Designing a nanobody against a COQ10 START domain protein

The binder covers a surface of strands and adjoining loops, with both charged and nonpolar side chains, on a coenzyme Q-binding COQ10 START domain-containing protein from Nitrosopumilales. The binder is a nanobody of 112 residues, numbered sequentially along its chain and not by an antibody scheme. All structures and binding changes here are computed predictions, not measurements.

Target sequence: MPKFSLERIIDAKRESVYNIFSDFENFPKLFPQHFPSIRVRSVRNNISVVEEYLRLGDKEFLIMAKHVSNSPTSHDVFVIGGDAKGSIFKEKFLELEKGTKVMVEVDFKIKGKLKISSLFGKNTYEQDYGKILDDFVKNAEN

Starting nanobody: EVQLVESGGGLVQAGGSLRLSCVASGIIESFNNMAWYRQPPGNERDWVATILGDDTDYADSVKGRFTVSRDNAKNTLYLQMNSLEPEDTATYYCWDWDDSIWGQGTLVTVSS

This is the structural model for those sequences.
């Protein structure tokens, strides 16, 4: 299903950008319109298993995801259960002379009635994800 | 097509108990990784309890009063609800993490 890449240049230090993008426990407080609920199930080293609601446009996904954090360079998300099971979201953070480049690769697997809705309606997943990314950028730049 | 079907809902007085059941209408991968959610009238769907293998976890609002359990031989998920309060009034849904399937819901009404 949808595969896409996005990138943004953010006027902030890489470590600060990384902290905003990888602090998923704080997402419901900062971005309740995108992440209404997040519950951490387990943490082992740099791997967290998380139950989360994700709103993407007018669609809502209930997922169980494995977050792999290698601060300050990468944050990878593997959907291991729920609505988009099998999806992968990879975030890379490059230090620039001024600012940070965030590169996001998305391999989105959609099943069930969410797939049927996509076939009959507008497929805007890249645009909707871009809006989430823009909100993160705005927050990271304060 | 596989469906999850909840049952056991109804009208109950505050302080009472109900036991909800969730069964599959066909073959699913397993009942190992399941959850209960509820939707109060006019509100969004809220998490109630999760069972992942042998691990259980509960929302703070139901901890100590609700117990999730599973009978894999019968492919049935249960939610035992004790000491019910009017705030527990909601449509209760089972959810299958492995197959990504919602049940159709069973209404629980708790009167004061």
């Amino acid at each position: 299903m949808p595969k896409f890449s996005l990138e943004r240049i953010i006027d902030a230090k890489r470590e600060s950008v990384y902290n905003i993008f990888s602090d998923f426990e704080n997402f419901p407080k900062l971005f309740p319109q995108h992440f209404p609920s997040i519950r951490v199930r387990s943490v082992r080293n740099n791997i967290s298993v998380v139950e989360e609601y994700l709103r993407l446009g007018d669609k809502e996904f209930l997922i169980m995801a494995k977050h792999v954090s290698n601060s300050p360079t990468s944050h990878d998300v593997f959907v291991i259960g729920g609505d988009a099971k099998g999806s992968i979201f990879k975030e890379k953070f490059l230090e620039l002379e001024k600012g940070t480049k965030v590169m996001v690769e998305v391999d989105f697997k959609i099943k069930g009635k969410l797939k049927i809705s996509s076939l009959f309606g507008k497929n805007t997943y890249e645009q909707d994800y871009g809006k989430i990314l823009d909100d993160f950028v705005k927050n990271a730049e304060n | 097509e596989v469906q999850l079907v909840e049952s056991g809902g109804g009208l109950v007085q505050a302080g009472g108990s109900l036991r909800l059941s969730c069964v599959a209408s066909g073959i699913i991968e397993s009942f190992n990784n399941m959850a209960w959610y509820r939707q109060p009238p006019g509100n969004e769907r809220d998490w109630v309890a999760t069972i992942l293998g042998d691990d259980t976890d509960y929302a703070d609002s139901v901890k100590g009063r609700f117990t999730v359990s599973r009978d894999n031989a019968k492919n049935t998920l249960y939610l035992q609800m004790n000491s019910l309060e009017p705030e527990d009034t909601a449509t209760y849904y089972c959810w299958d993490w492995d197959d990504s399937i919602w049940g159709q819901g069973t209404l629980v009404t708790v009167s004061s």

At the start, the binder's CDR2 faces target R39, R41, E51 and M64. Its CDR3 lies over the target's L62 to M64 stretch and the loop at G82 and D83, while framework Y37 and W102 flank target L62. Each round makes one substitution in the baseline, the best design so far.

Does T50R make the nanobody a weaker binder? Yes, it is predicted to be weaker. Binder T50, in CDR2, hydrogen bonds to target E51, but with arginine there the model cannot place the binder reliably. Arginine might seem a natural partner for E51, yet target R39 and R41 are also close and may repel it. T50 stays.

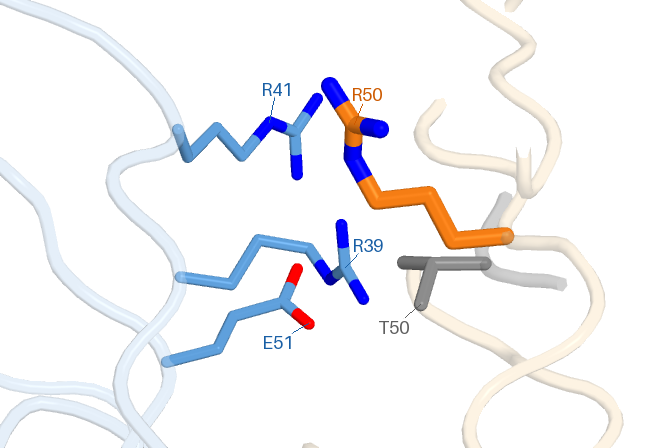
T50R beside target R39, R41 and E51, with the old side chain in gray, the new one in orange and target residues in blue. Each close-up shows one of several predicted models, with close polar atoms joined by dashes; the discussion ignores those that don't recur across predictions.

If the binder carried D57Q, would binding get stronger? Yes, the model expects it to. Binder D57, in CDR2, forms salt bridges with target R39 and R41. Glutamine hydrogen bonds to both, reaches the backbone of R41 and rests against that residue. Its extra length, and an amide that both donates and accepts hydrogen bonds, may more than repay the lost charge. D57Q joins the baseline.

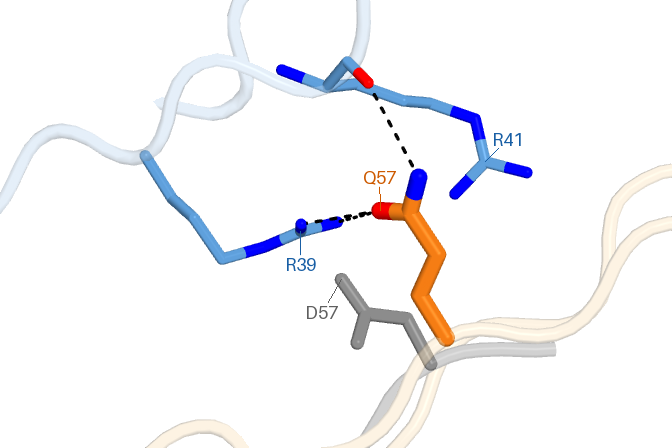
D57Q with target R39 and R41.

Does the L52F variant outperform the baseline? No, it underperforms badly in the prediction. Binder L52, in CDR2, sits against target R41 and M64, and phenylalanine leaves the complex without a dependable arrangement. The rigid ring may be hard to accommodate as this baseline sits, though no contacts are available to confirm that. L52 is kept.

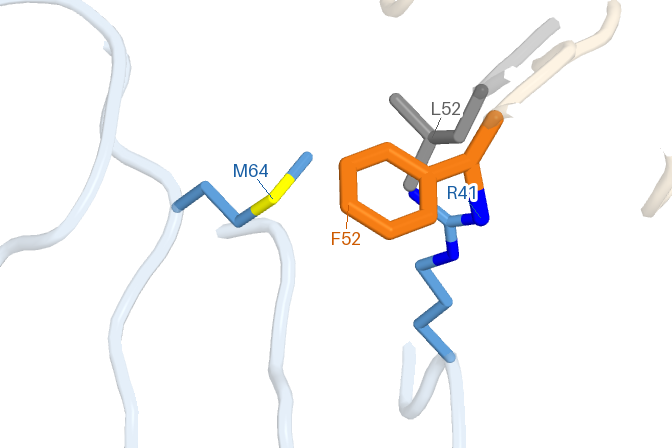
L52F with target R41 and M64.

Is the D55S variant at least as good as the baseline? No, its predicted binding falls short. Binder D55, also in CDR2, makes a salt bridge with target R41, whereas the shorter, neutral serine only grazes it. The lost charge pairing is the likely cost, and D55 stays.

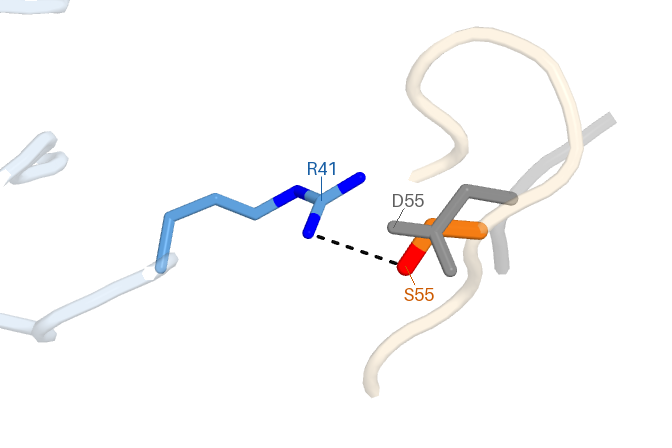
D55S with target R41.

Is D98N likely to strengthen binding? No, it is predicted to weaken it. At this CDR3 position, aspartate and asparagine both make only glancing contact with target K85. Elsewhere, binder L52 loses target M64, and binder Q57 loses a hydrogen bond and its packing with target R41. Removing the charge may shift the whole binder, but the local contacts do not explain the result. D98 is retained.

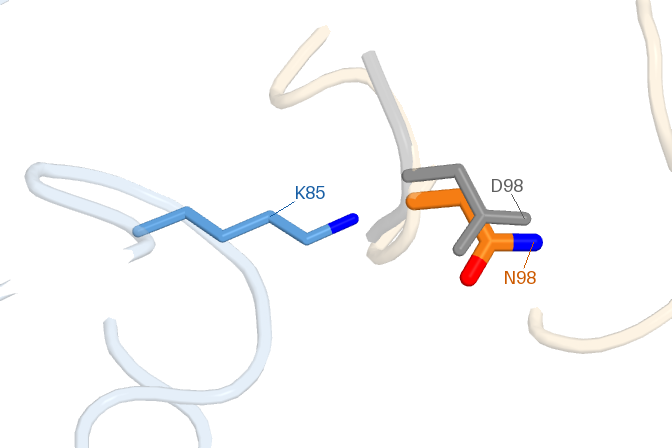
D98N with target K85.

Does Q57Y increase binding, decrease it or leave it unchanged? Computed binding decreases sharply. Binder Q57's hydrogen bonds to target R39 and R41 give way to an uncertain docking. Tyrosine is bulkier and stiffer than glutamine or aspartate, and probably cannot bring its polar group to the same place. Q57 stays.

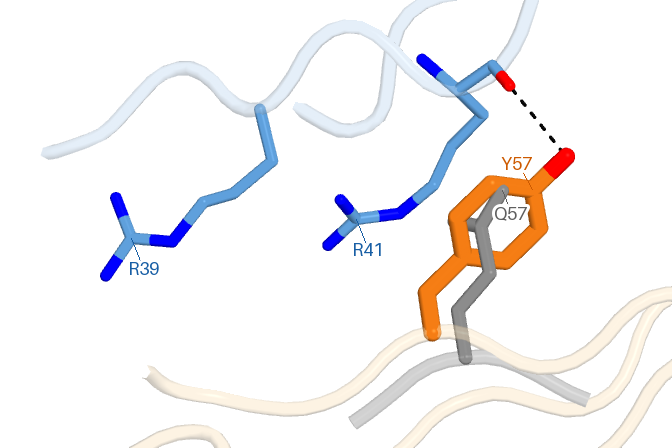
Q57Y with target R39 and R41.

Would W97M leave the nanobody binding more weakly? Yes, much more weakly, according to the model. Binder W97, in CDR3, lies against target E51, L62, I63, M64 and G82, and its backbone hydrogen bonds to that of G82. Methionine yields no convincing complex. Although hydrophobic, it presumably cannot cover this broad patch as a flat indole ring does. W97 is kept.

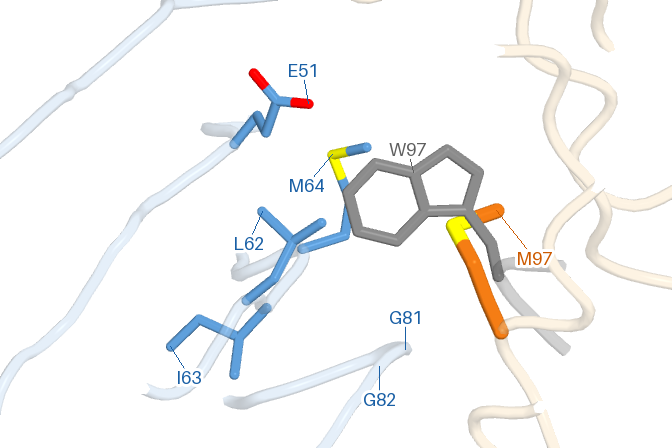
W97M with target E51, L62, I63, M64, G81 and G82.

With W95Y in place, would binding strengthen? No, it is expected to weaken greatly. Binder W95, in CDR3, presses on target L62 and G82, and with tyrosine the binder finds no settled position. Aromatic character alone seems insufficient, perhaps because the smaller, more polar ring fills the space poorly. W95 stays.

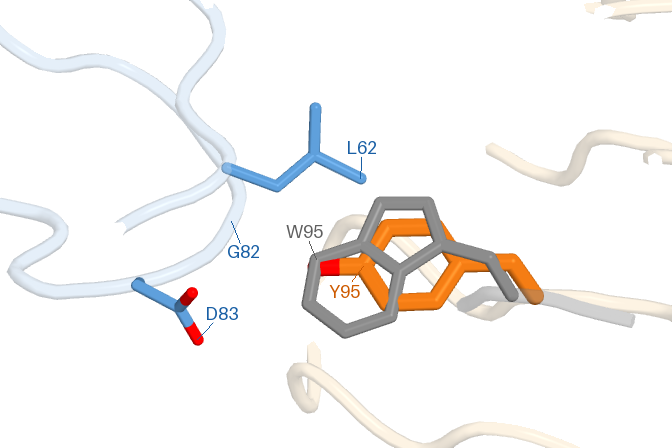
W95Y with target L62, G82 and D83.

Does the T50D variant beat the baseline? Yes, by a wide predicted margin. Binder T50 touches and hydrogen bonds to target E51. Aspartate instead forms salt bridges with target R39 and R41 and nestles against R41. Binder Y37 now hydrogen bonds to E51, and binder W97 extends to target G81.

Some contacts go: binder E44's salt bridge with target R55, binder L52's contact with target M64, and a hydrogen bond from binder Q57 to R41. A negative charge beside the two arginines appears to outweigh these losses, which also fits the earlier result with arginine here. T50D is carried forward.

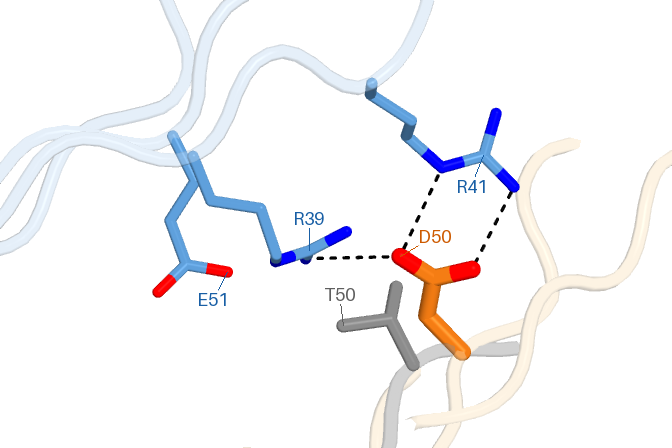
T50D with target R39, R41 and E51.

On this baseline, does D55S at least hold its own? No, it falls far short in the prediction. Binder D55 now has a backbone hydrogen bond to target R41 as well as the salt bridge, and serine keeps no consistent contact with the target. The penalty is larger than before, plausibly because there is more to lose. D55 remains.

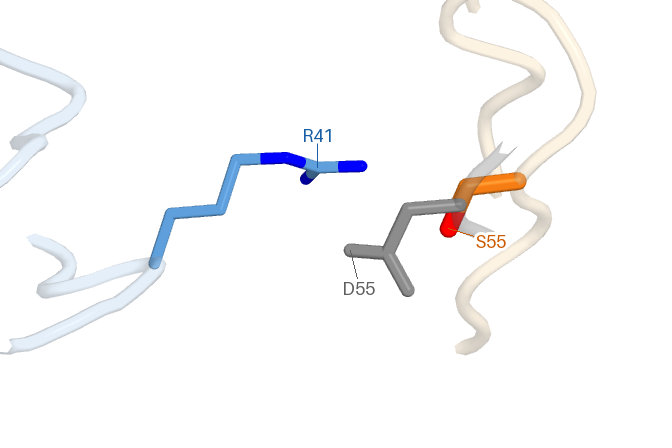
D55S with target R41.

Is D50R likely to improve binding? No, the model expects a steep loss. Binder D50's salt bridges with target R39 and R41 disappear, and no trustworthy placement emerges. As with T50R, a long, positive side chain probably suffers beside two arginines. D50 stays.

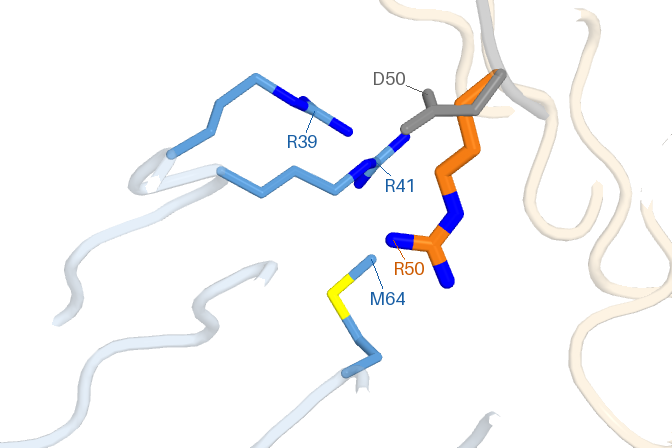
D50R, laid onto the earlier design's pose, with target R39, R41 and M64.

Does L52S raise binding, lower it or make no difference? It lowers predicted binding greatly. Binder L52 leans on target R41, which serine scarcely reaches. Binder D55 also loses its salt bridge and backbone hydrogen bond to R41, and binder Q57 no longer lies against it. Bulk at position 52 may help hold this arginine where its polar partners can meet it. L52 is kept.

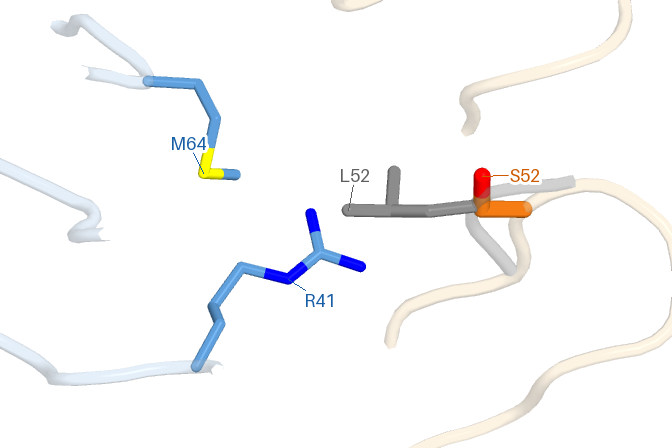
L52S with target R41 and M64.

Does D55L make for a weaker binder? Yes, the prediction is weaker. Leucine gives up binder D55's bonds to target R41 and finds no lasting partner. Binder D50 loses its salt bridge with target R39, and both D50 and binder L52 lose their packing on R41. Binder D46 gains a salt bridge with R39 and binder W47 meets R41, but this apparently does not compensate. As with serine, the missing carboxylate is the likely cause. D55 stays.

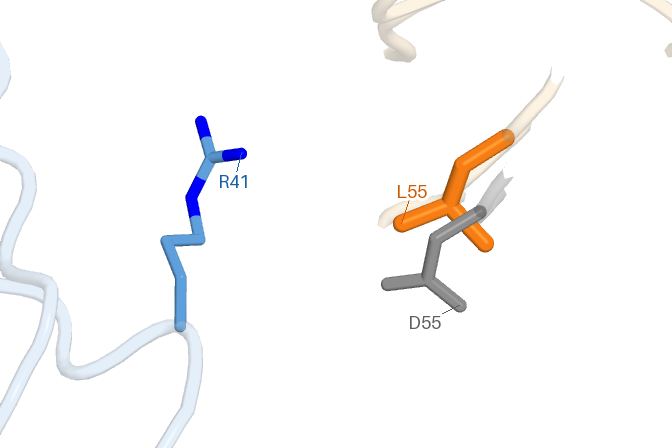
D55L with target R41.

If the present baseline carried L52F, would binding get stronger? Yes, it is predicted to. Binder L52 now touches only target R41, while phenylalanine spans R41, M64 and I80, at the cost of binder D50's packing on R41. The same substitution fared badly earlier, and the two backgrounds differ only by T50D. That aspartate may anchor the binder so that the ring can reach the nonpolar patch. L52F enters the baseline.

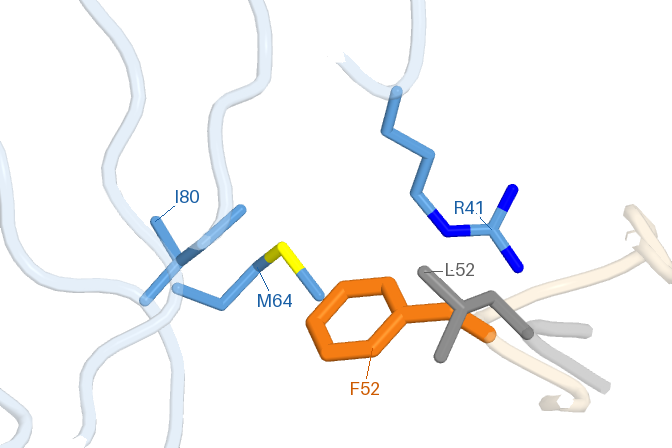
L52F with target R41, M64 and I80.

Does the D98V variant outperform the baseline? No, its computed binding is far worse. Binder D98 now forms a salt bridge with target K85, whereas valine merely brushes target K85 and K111. Binder S100 gains a hydrogen bond to the backbone of target D83, evidently too little in return. Together with D98N, this suggests that the negative charge matters. D98 stays.

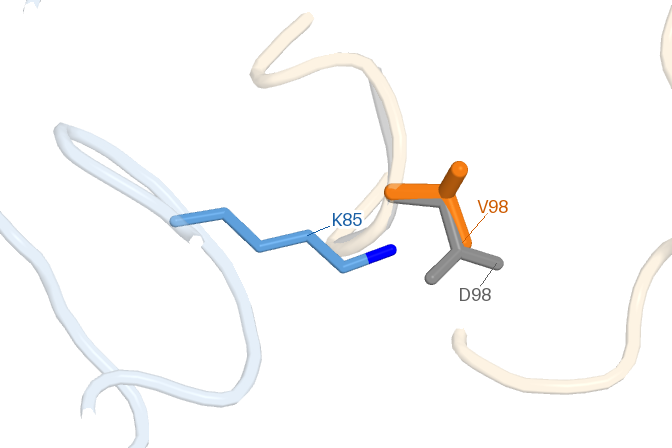
D98V with target K85.

The best design overall carries T50D, L52F and D57Q. It is predicted to bind far better than the starting nanobody, with a confidently modelled interface.

Final nanobody: EVQLVESGGGLVQAGGSLRLSCVASGIIESFNNMAWYRQPPGNERDWVADIFGDDTQYADSVKGRFTVSRDNAKNTLYLQMNSLEPEDTATYYCWDWDDSIWGQGTLVTVSS

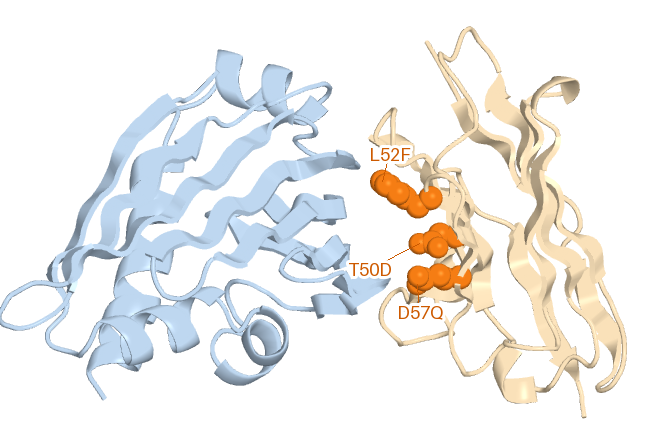
The whole final complex, with the target in pale blue, the binder in pale orange and the side chains that differ from the start as orange spheres.

The predictions favor a binder that surrounds target R39 and R41 with complementary side chains: aspartate at binder position 50 for both arginines, aspartate at 55 for R41, and glutamine at 57 to reach R41's backbone. Phenylalanine at binder 52 covers target R41, M64 and I80, but is favored only with D50 present. In CDR3, the model prefers tryptophans at 95 and 97 over the target's L62 and G82 region, and aspartate at 98 opposite target K85. Binder Y37, W47, S100 and W102 complete the interface, though no round tests them.

The same predictions argue against arginine at binder 50, serine at 52, tyrosine at 57, smaller replacements for either CDR3 tryptophan, and removing the negative charge at 55 or 98.